The target is a CYTH domain-containing protein from Actinomycetes.

Target sequence: MGVEIERKFLLADSAWQQEVTHTLHLRQGFLSTDRERVVRVRLIDGESGFLTVKGRRVEHRRFEFEYPIPGDDAAFMLDHLCIQPVIAKRRHVLGGRTPGEWIVDEFEAENEGLIVCEVEYQEGDTFELPAWMGEDVSYDDRYANSSLQRTPFTTW

Starting binder: MEIDEPLSPAEIVAAIERFEEQAEAQFAARIAAAGPGEPVLIKQTLRFRTESGTPVTVTLYLSSDPDYDFDDFDFDFDFLRQ

The two are predicted to dock like this:
């Protein structure tokens, strides 16, 4: 079992756009923000729905459980049940970079103007940081989805 | 980690317990290897199906930073491939 590492970056310029292979539209919101039991709904491209249940942090660890749900159910939950506003963003999947999996999220609506790159890779991997990559914000709580729901980028 | 066979409820509990034990061992090893003040963040993922065929993804985050918000990362390409 390998150790996965995730990092989050701002962008220094737009050159990443040339690396995009496809783009997904994501809508997501919370049915519960109770830290003992966070419940998130996500809908991808209006078709694929997901339900995530997140437990409280116990010492240094936290569990998540994620399940596919019908897209129409996810849409209904996002429109009528989730805490408003929900987060909307375009997720650009980048290709041609190894190692790791690379995405750039362009936020919409209440978080319009925010663009964030995320990279997931295995411990021990090395890679060259792109020239278009900006500040490492991996540990900046303001960029968490739950934080962006409560305190949208447009209000910073 | 992926488990190809469908799991009964008892097997699910056992699988999650084993998964947590492995993640904790890796976390402990990373803590021991880390330099002073170096934060440690580990994400581990377990995927399986229930007996009814429901796919389940369990993710375990472990962090040496007590203030780290585990909601910071929204990365899971595996669901994008479905």
């Amino acid at each position: 079992m390998g150790v996965e590492i995730e990092r989050k970056f701002l962008l220094a310029d737009s050159a990443w756009q040339q690396e995009v292979t496809h783009t997904l539209h994501l809508r997501q919101g919370f049915l519960s923000t109770d830290r003992e039991r966070v419940v998130r709904v996500r809908l991808i491209d209006g078709e694929s729905g997901f339900l995530t249940v997140k437990g409280r942090r116990v010492e240094h660890r936290r569990f998540e459980f994620e399940y596919p749900i019908p897209g129409d159910d996810a849409a209904f939950m996002l429109d009528h049940l989730c805490i408003q506003p929900v987060i909307a963003k375009r997720r650009h999947v980048l290709g041609g970079r190894t190692p790791g999996e690379w995405i750039v999220d362009e936020f919409e609506a209440e978080n319009e103007g925010l663009i964030v790159c995320e990279v997931e890779y295995q411990e021990g991997d090395t890679f060259e940081l792109p020239a278009w990559m900006g500040e490492d914000v991996s540990y900046d709580d303001r960029y968490a989805n739950s934080s962006l729901q409560r305190t949208p980028f447009t209000t910073w | 980690m992926e488990i190809d066979e469908p799991l009964s409820p008892a097997e699910i509990v056992a699988a999650i317990e084993r998964f947590e034990e492995q993640a904790e061992a890796q976390f402990a090893a990373r803590i021991a290897a880390a330099g002073p003040g170096e934060p440690v963040l580990i994400k581990q993922t377990l995927r399986f199906r229930t007996e009814s065929g429901t796919p389940v993804t369990v993710t375990l985050y472990l962090s040496s930073d007590p203030d780290y918000d585990f909601d910071d990362f929204d990365f899971d390409f595996d669901f994008l491939r479905q």

All structures and changes in binding described here are predictions, not measurements.

## Variant 1

The binder's threonine 57 goes to tyrosine, serine 63 to glycine, aspartate 74 to tyrosine and phenylalanine 75 to arginine. The modelled interaction gets weaker, so the starting design stays. Positions 57 and 63 keep their backbone hydrogen bonds, but Tyr74 gives up salt bridges to target Arg40, Arg42, Lys89 and Arg91, and Arg75 finds no steady partner. Losing an acid beside so much positive charge is a likely cost.

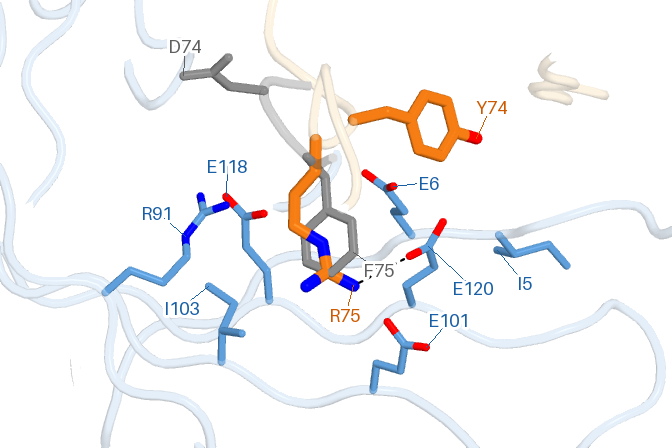
Aspartate 74 to tyrosine and phenylalanine 75 to arginine near target Glu6, Arg91 and Glu118, with the old binder overlaid on the new pose (old side chains gray, new orange, target blue). In every panel, a dashed line is a polar contact in that particular model; a bond that most other predictions lack is treated as absent in the text.

## Variant 2

Changing glutamine 44 to valine increases predicted affinity, making this the best design so far. In the binder's first strand, glutamine touched target Met1, while valine reaches Val3 as well. A branched, nonpolar side chain suits both this greasy patch and a strand backbone.

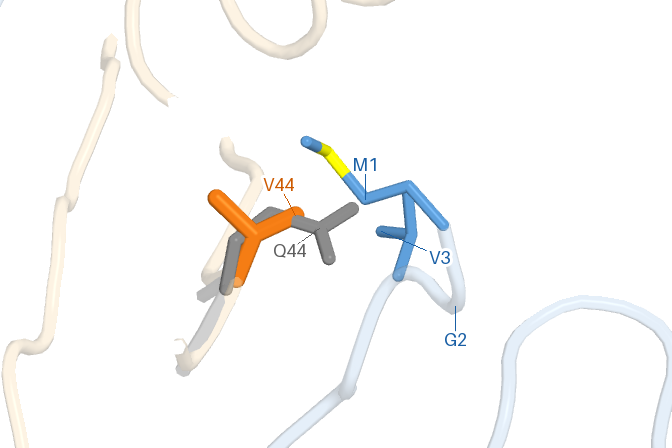
Glutamine 44 to valine beside target Met1, Gly2 and Val3.

## Variant 3

Glutamate 20 to alanine, glutamate 24 to methionine, phenylalanine 73 to tyrosine and aspartate 74 to glutamate are together strongly disfavored by the calculation. The binder's first helix loses its salt bridges to target Arg61 and its hydrogen bond to His60. Glu74 still pairs with target Arg40 and Arg42, but no longer with Lys89. Any of these losses could contribute.

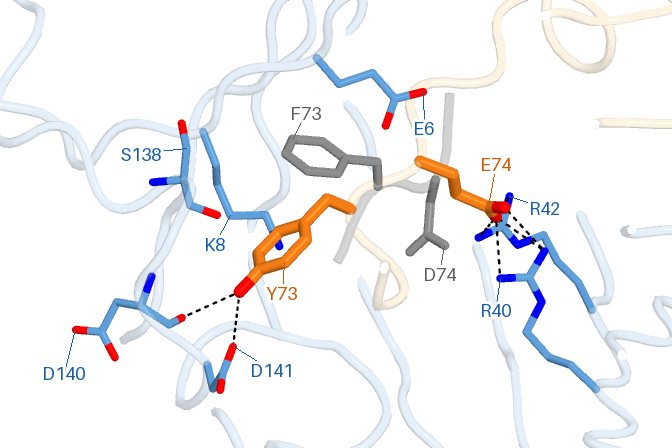
Aspartate 74 to glutamate and phenylalanine 73 to tyrosine among target Lys8, Arg40, Arg42 and Ser138.

## Variant 4

With aspartate 69 to asparagine, aspartate 72 to leucine and phenylalanine 75 to serine, the binder outperforms Variant 2 in silico, and these loop edits are carried forward. Asp72 sat close to target Asp141, whereas Leu72 removes that like-charge pairing and rests against Tyr139. Asn69 sheds another charge near the same spot. Ser75 gives up the ring's contacts with target Glu6, Glu118 and Glu120, so reduced repulsion may explain the gain, though no edit is isolated.

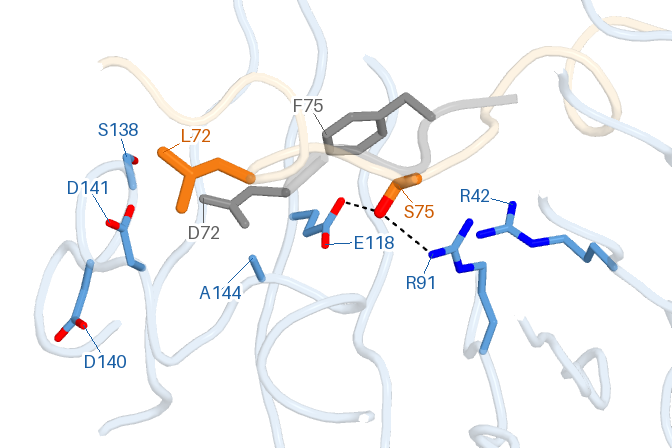
Aspartate 72 to leucine and phenylalanine 75 to serine near target Arg42, Glu118 and Asp141.

## Variant 5

The edits are glutamine 26 to tyrosine, phenylalanine 27 to serine, threonine 59 to arginine and phenylalanine 77 to tyrosine. Predicted affinity decreases sharply. Ser27 loses touch with target His60, and Tyr77 leaves the patch around target Ile103. New bonds from Tyr26 to target Glu123, and from Arg59 to target Glu64 and Glu66, apparently cannot compensate.

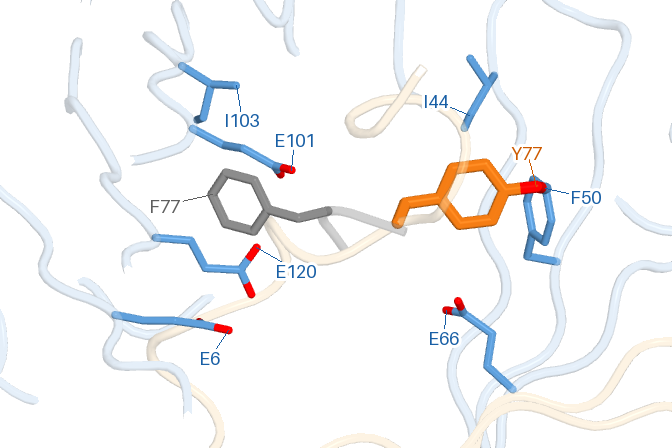
Phenylalanine 77 to tyrosine, shown with target Glu101, Ile103 and Glu120.

## Variant 6

Leucine 41 to glutamate, threonine 45 to valine and tyrosine 61 to leucine leave predicted affinity about level, and Variant 4 remains the best design so far. Position 45 loses a hydrogen bond to target Glu4, and position 61 loses one to Glu6, so both look dispensable. Leu61 preserves the backbone pairing with target Arg62.

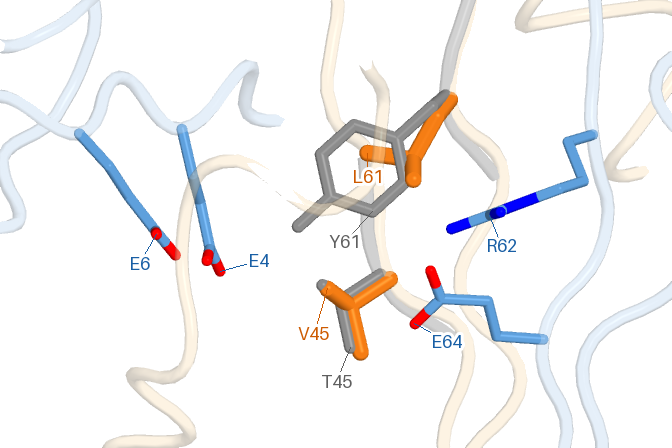
Tyrosine 61 to leucine and threonine 45 to valine opposite target Glu4, Glu6, Arg62 and Glu64.

## Variant 7

Tyrosine 61 to leucine, now with phenylalanine 70 to tyrosine and phenylalanine 79 to histidine, is neither favored nor disfavored by the calculation, and is not kept. Tyr70 still lies against target Arg57 and Arg62 and adds a hydrogen bond to the His60 backbone. The smaller His79 retains target Ile44 and Arg91 but loses Leu24, so gains and losses may cancel.

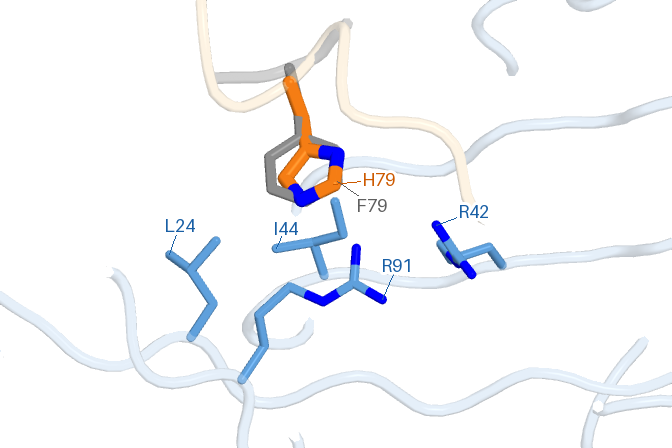
Phenylalanine 79 to histidine near target Leu24, Ile44 and Arg91.

## Variant 8

This variant takes phenylalanine 73 to aspartate, aspartate 74 to tryptophan, serine 75 to isoleucine and phenylalanine 79 to tyrosine, and it underperforms in silico. Asp73 keeps none of the ring's contacts along target Glu6 to Lys8. Trp74 trades salt bridges with target Arg40 and Lys54 for contact with Glu118. Moving the acid one position along does not restore those charge pairs.

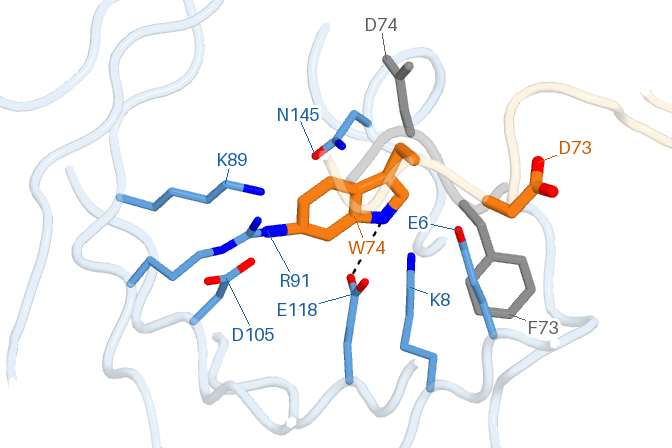
Aspartate 74 to tryptophan and phenylalanine 73 to aspartate near target Glu6, Lys8 and Glu118.

## Variant 9

After glutamate 24 to arginine, glutamine 26 to arginine, leucine 62 to glutamine and aspartate 71 to asparagine, the modelled interaction gets much weaker. Arg26 gains a salt bridge to target Glu123, but positions 24 and 62 both let go of His60, and Arg24 cannot pair with target Arg61. Asn71 reduces the salt bridges with target Lys54 and Arg62 to hydrogen bonds. Making the binder more positive probably suits this basic stretch poorly.

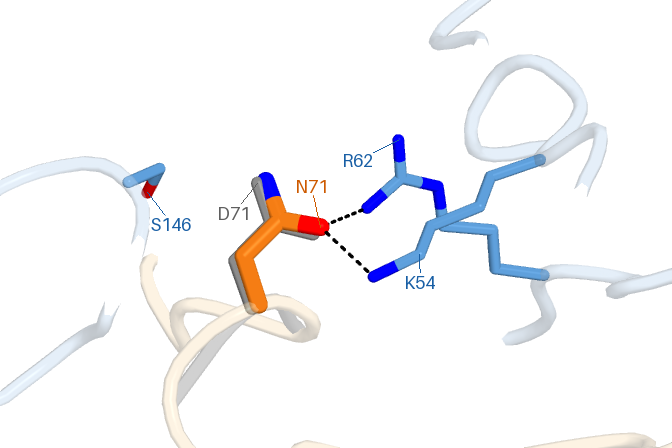
Aspartate 71 to asparagine beside target Lys54, Arg62 and Ser146.

## Variant 10

Leucine 62 to phenylalanine makes little difference to predicted affinity and is not adopted. Either side chain covers target His60 and Arg61 from the binder's second strand. Binder Glu24 loses its salt bridge to Arg61 here, so that bridge alone does not appear essential.

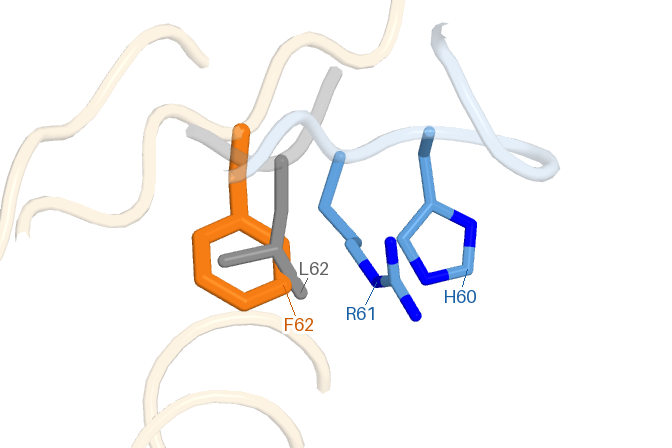
Leucine 62 to phenylalanine against target His60 and Arg61.

## Variant 11

On its own, leucine 41 to glutamate leaves the modelled interaction essentially unchanged, so the leucine stays. It had no steady target contact, and glutamate only grazes target Tyr139, as fits a peripheral position.

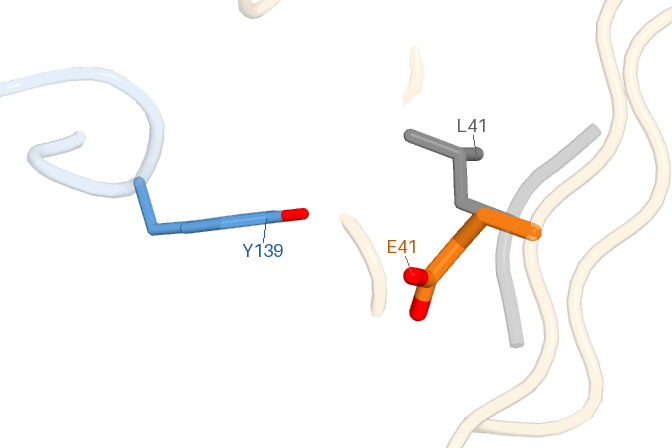
Leucine 41 to glutamate near target Tyr139.

## Variant 12

Combining valine 56 to isoleucine, aspartate 71 to leucine and phenylalanine 77 to valine decreases predicted affinity. Ile56 keeps the contact with target Tyr67. Leu71, however, exchanges salt bridges to target Lys54 and Arg62 for a poorly matched neighbor, Asp141. Val77 leaves the target's Ile103 patch for Glu6, and binder Ile16 comes away from target Phe63 and Phe65, so there are several possible causes.

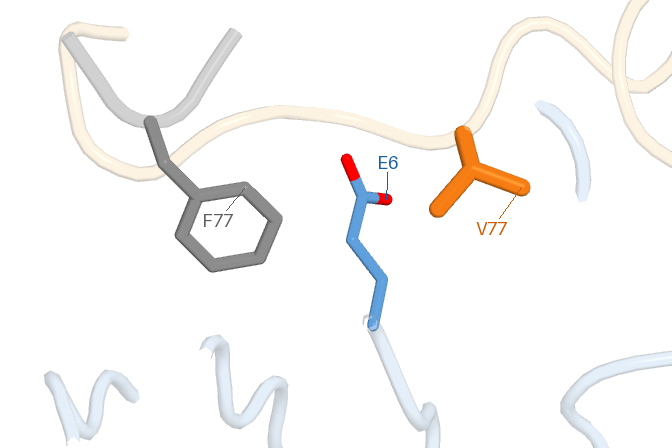
Phenylalanine 77 to valine near target Glu6, with the old binder overlaid on the new pose.

## Variant 13

Phenylalanine 79 to tyrosine performs about the same in silico as the best design so far, which stands. In the binder's second helix, the ring keeps target Leu24 and Ile44, adds Phe50 and now hydrogen bonds to Arg91. The added contacts do not translate into a predicted gain.

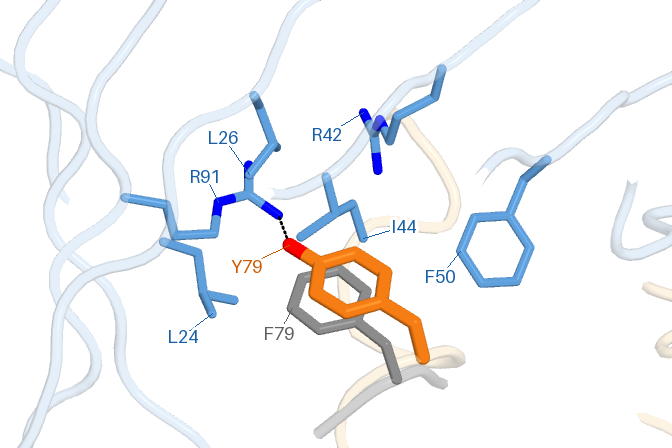
Phenylalanine 79 to tyrosine among target Leu24, Ile44, Phe50 and Arg91.

## Variant 14

Next come phenylalanine 19 to leucine, glutamate 20 to lysine, glutamine 26 to isoleucine and phenylalanine 77 to leucine. Predicted affinity holds roughly steady, and none is kept. Leu19 and Ile26 touch target Met1, and Leu77 retains Ile103. Lys20 still lies along target Arg61 and Phe63 despite the like charge, suggesting that a long side chain may matter more here than a negative one.

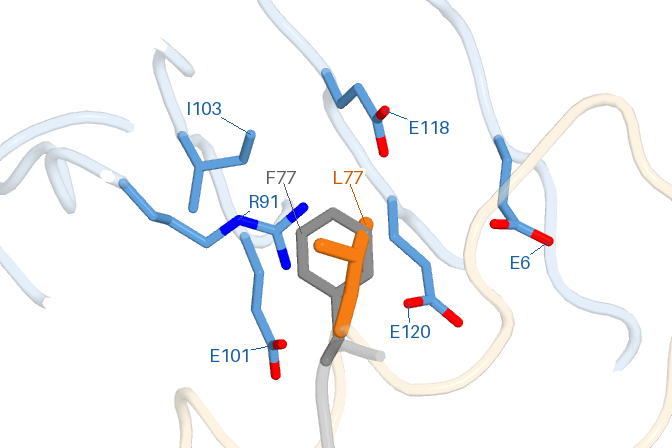
Phenylalanine 77 to leucine near target Ile103 and Glu120.

## Variant 15

Valine 44 to alanine, leucine 62 to arginine, aspartate 71 to tyrosine and leucine 72 to asparagine are heavily disfavored by the calculation. No reliable bound arrangement emerges, so the new contacts cannot be read. The edits shrink or replace nonpolar groups that met target Val3, His60 and Tyr139, and remove the acid that paired with Lys54 and Arg62.

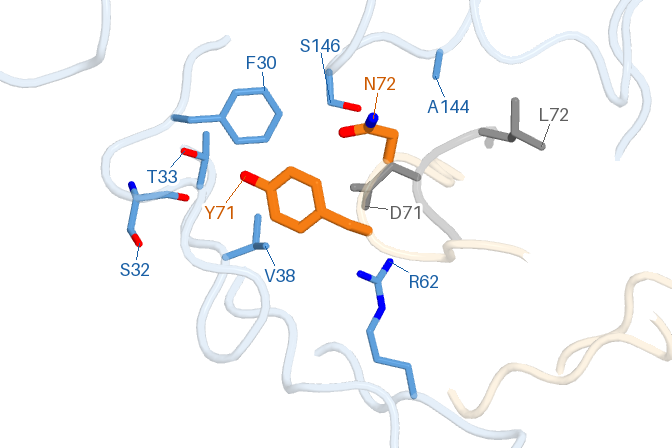
Leucine 72 to asparagine and aspartate 71 to tyrosine near target Arg62, Ala144 and Ser146, with the variant overlaid on the earlier design's pose.

## Variant 16

With phenylalanine 77 to asparagine alone, the modelled interaction is about as strong as before, and Variant 4 stays. A hydrogen bond to target Glu120 replaces the ring's broad contact, while binder Leu80 takes up target Ile103. The ring is evidently replaceable, which cautions against blaming position 77 for Variants 5 and 12.

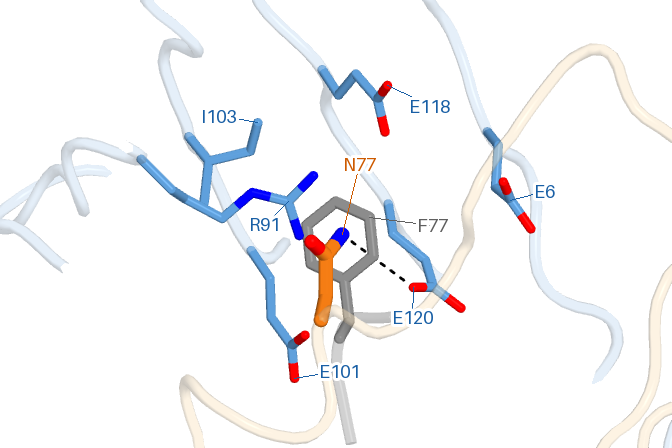
Phenylalanine 77 to asparagine near target Glu101, Ile103 and Glu120.

## Variant 17

Tyrosine 61 goes to leucine, tyrosine 68 to phenylalanine, phenylalanine 73 to methionine and phenylalanine 79 to tyrosine. The calculation favors this variant, which becomes the best design so far. Phe68 stays against target Tyr139 and gains a backbone hydrogen bond to Arg57, Met73 narrows its contact to target Glu6, and Tyr79 again reaches Phe50 and Arg91. Tyr79 was neutral alone, as were earlier combinations containing Leu61. That points toward positions 68 and 73 or a joint effect, but the contacts do not settle it.

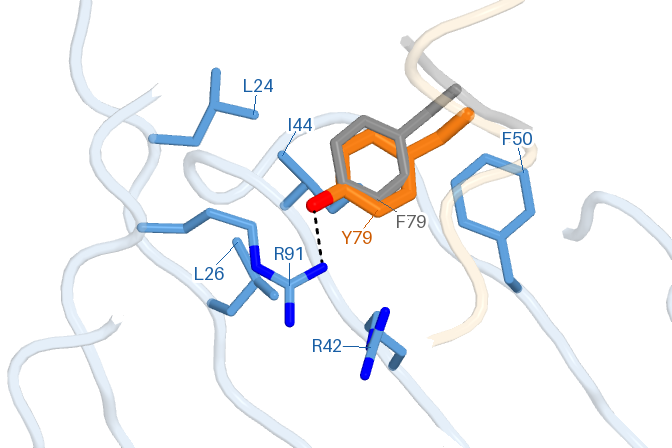
Phenylalanine 79 to tyrosine, shown with target Leu24, Ile44, Phe50 and Arg91.

## Variant 18

With glutamate 24 to serine, leucine 41 to phenylalanine, leucine 60 to glutamate and arginine 81 to tyrosine, the binder underperforms Variant 17 in silico. Glu60 gains a salt bridge to target Arg61 but puts charge against Phe63, and binder Ile16 and Val58 lose contact with that ring. Ser24 loses target His60, and Tyr81 gives up salt bridges to target Glu101 and Glu120. The new charge pair may come at the expense of a nonpolar cluster.

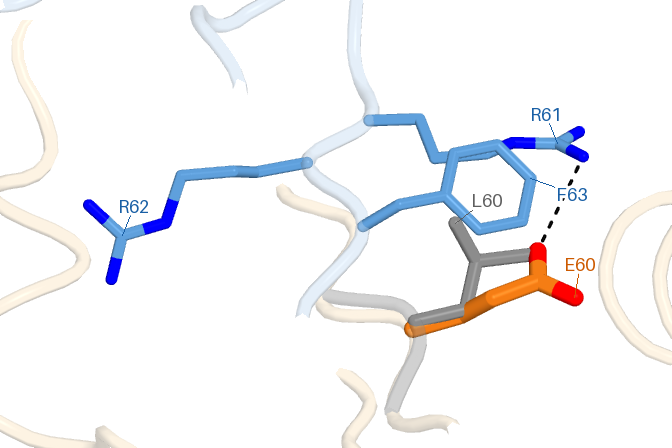
Leucine 60 to glutamate beside target Arg61, Arg62 and Phe63.

## What the predictions favor

The best design overall is Variant 17, which includes the edits from Variants 2 and 4. Its predicted affinity is far higher than the starting design's, and its modelled interface is confident.

Final binder: MEIDEPLSPAEIVAAIERFEEQAEAQFAARIAAAGPGEPVLIKVTLRFRTESGTPVTVTLLLSSDPDFNFDLMDSDFDYLRQ

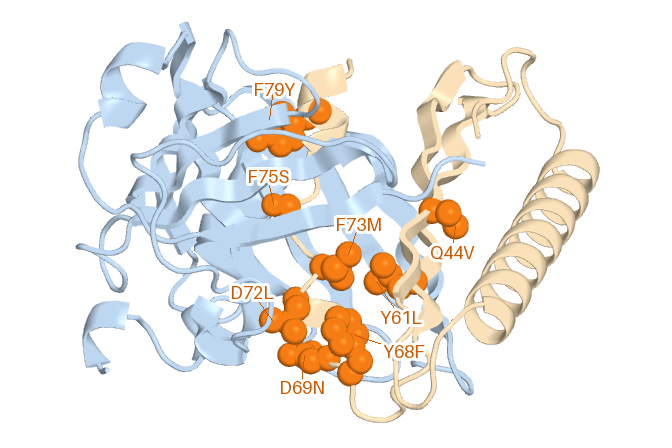
The final complex, with the target pale blue, the binder pale orange and side chains that differ from the start as orange spheres.

The modelled interface rests on backbone pairing, between binder residues 57 to 63 and target His60 to Glu66, and between binder Lys43 and target Glu4. Around this frame, the predictions favor nonpolar side chains: valine at 44 for target Met1 and Val3, Ile16, Val58 and Leu60 for target Phe63, leucine or phenylalanine at 62 for target His60, and Phe68 and Leu72 for target Tyr139. Only Val44 shows a gain in isolation.

In the binder's long loop, they favor aspartates at 71 and 74 facing the target's basic residues, neutral residues at 69 and 72 near target Asp141, and a small serine at 75. Glu24 is also worth keeping against target His60. Every variant replacing Glu24, Asp71 or Asp74 is disfavored, although each carries other edits too.

Positions 41, 61, 77 and 79 allow some latitude, and an extra hydrogen bond or salt bridge does not by itself ensure a predicted gain. The calculations argue against stripping acids that face the target's basic residues, placing acids beside its Asp141, or making the side chains that cover its His60 and Phe63 small or polar.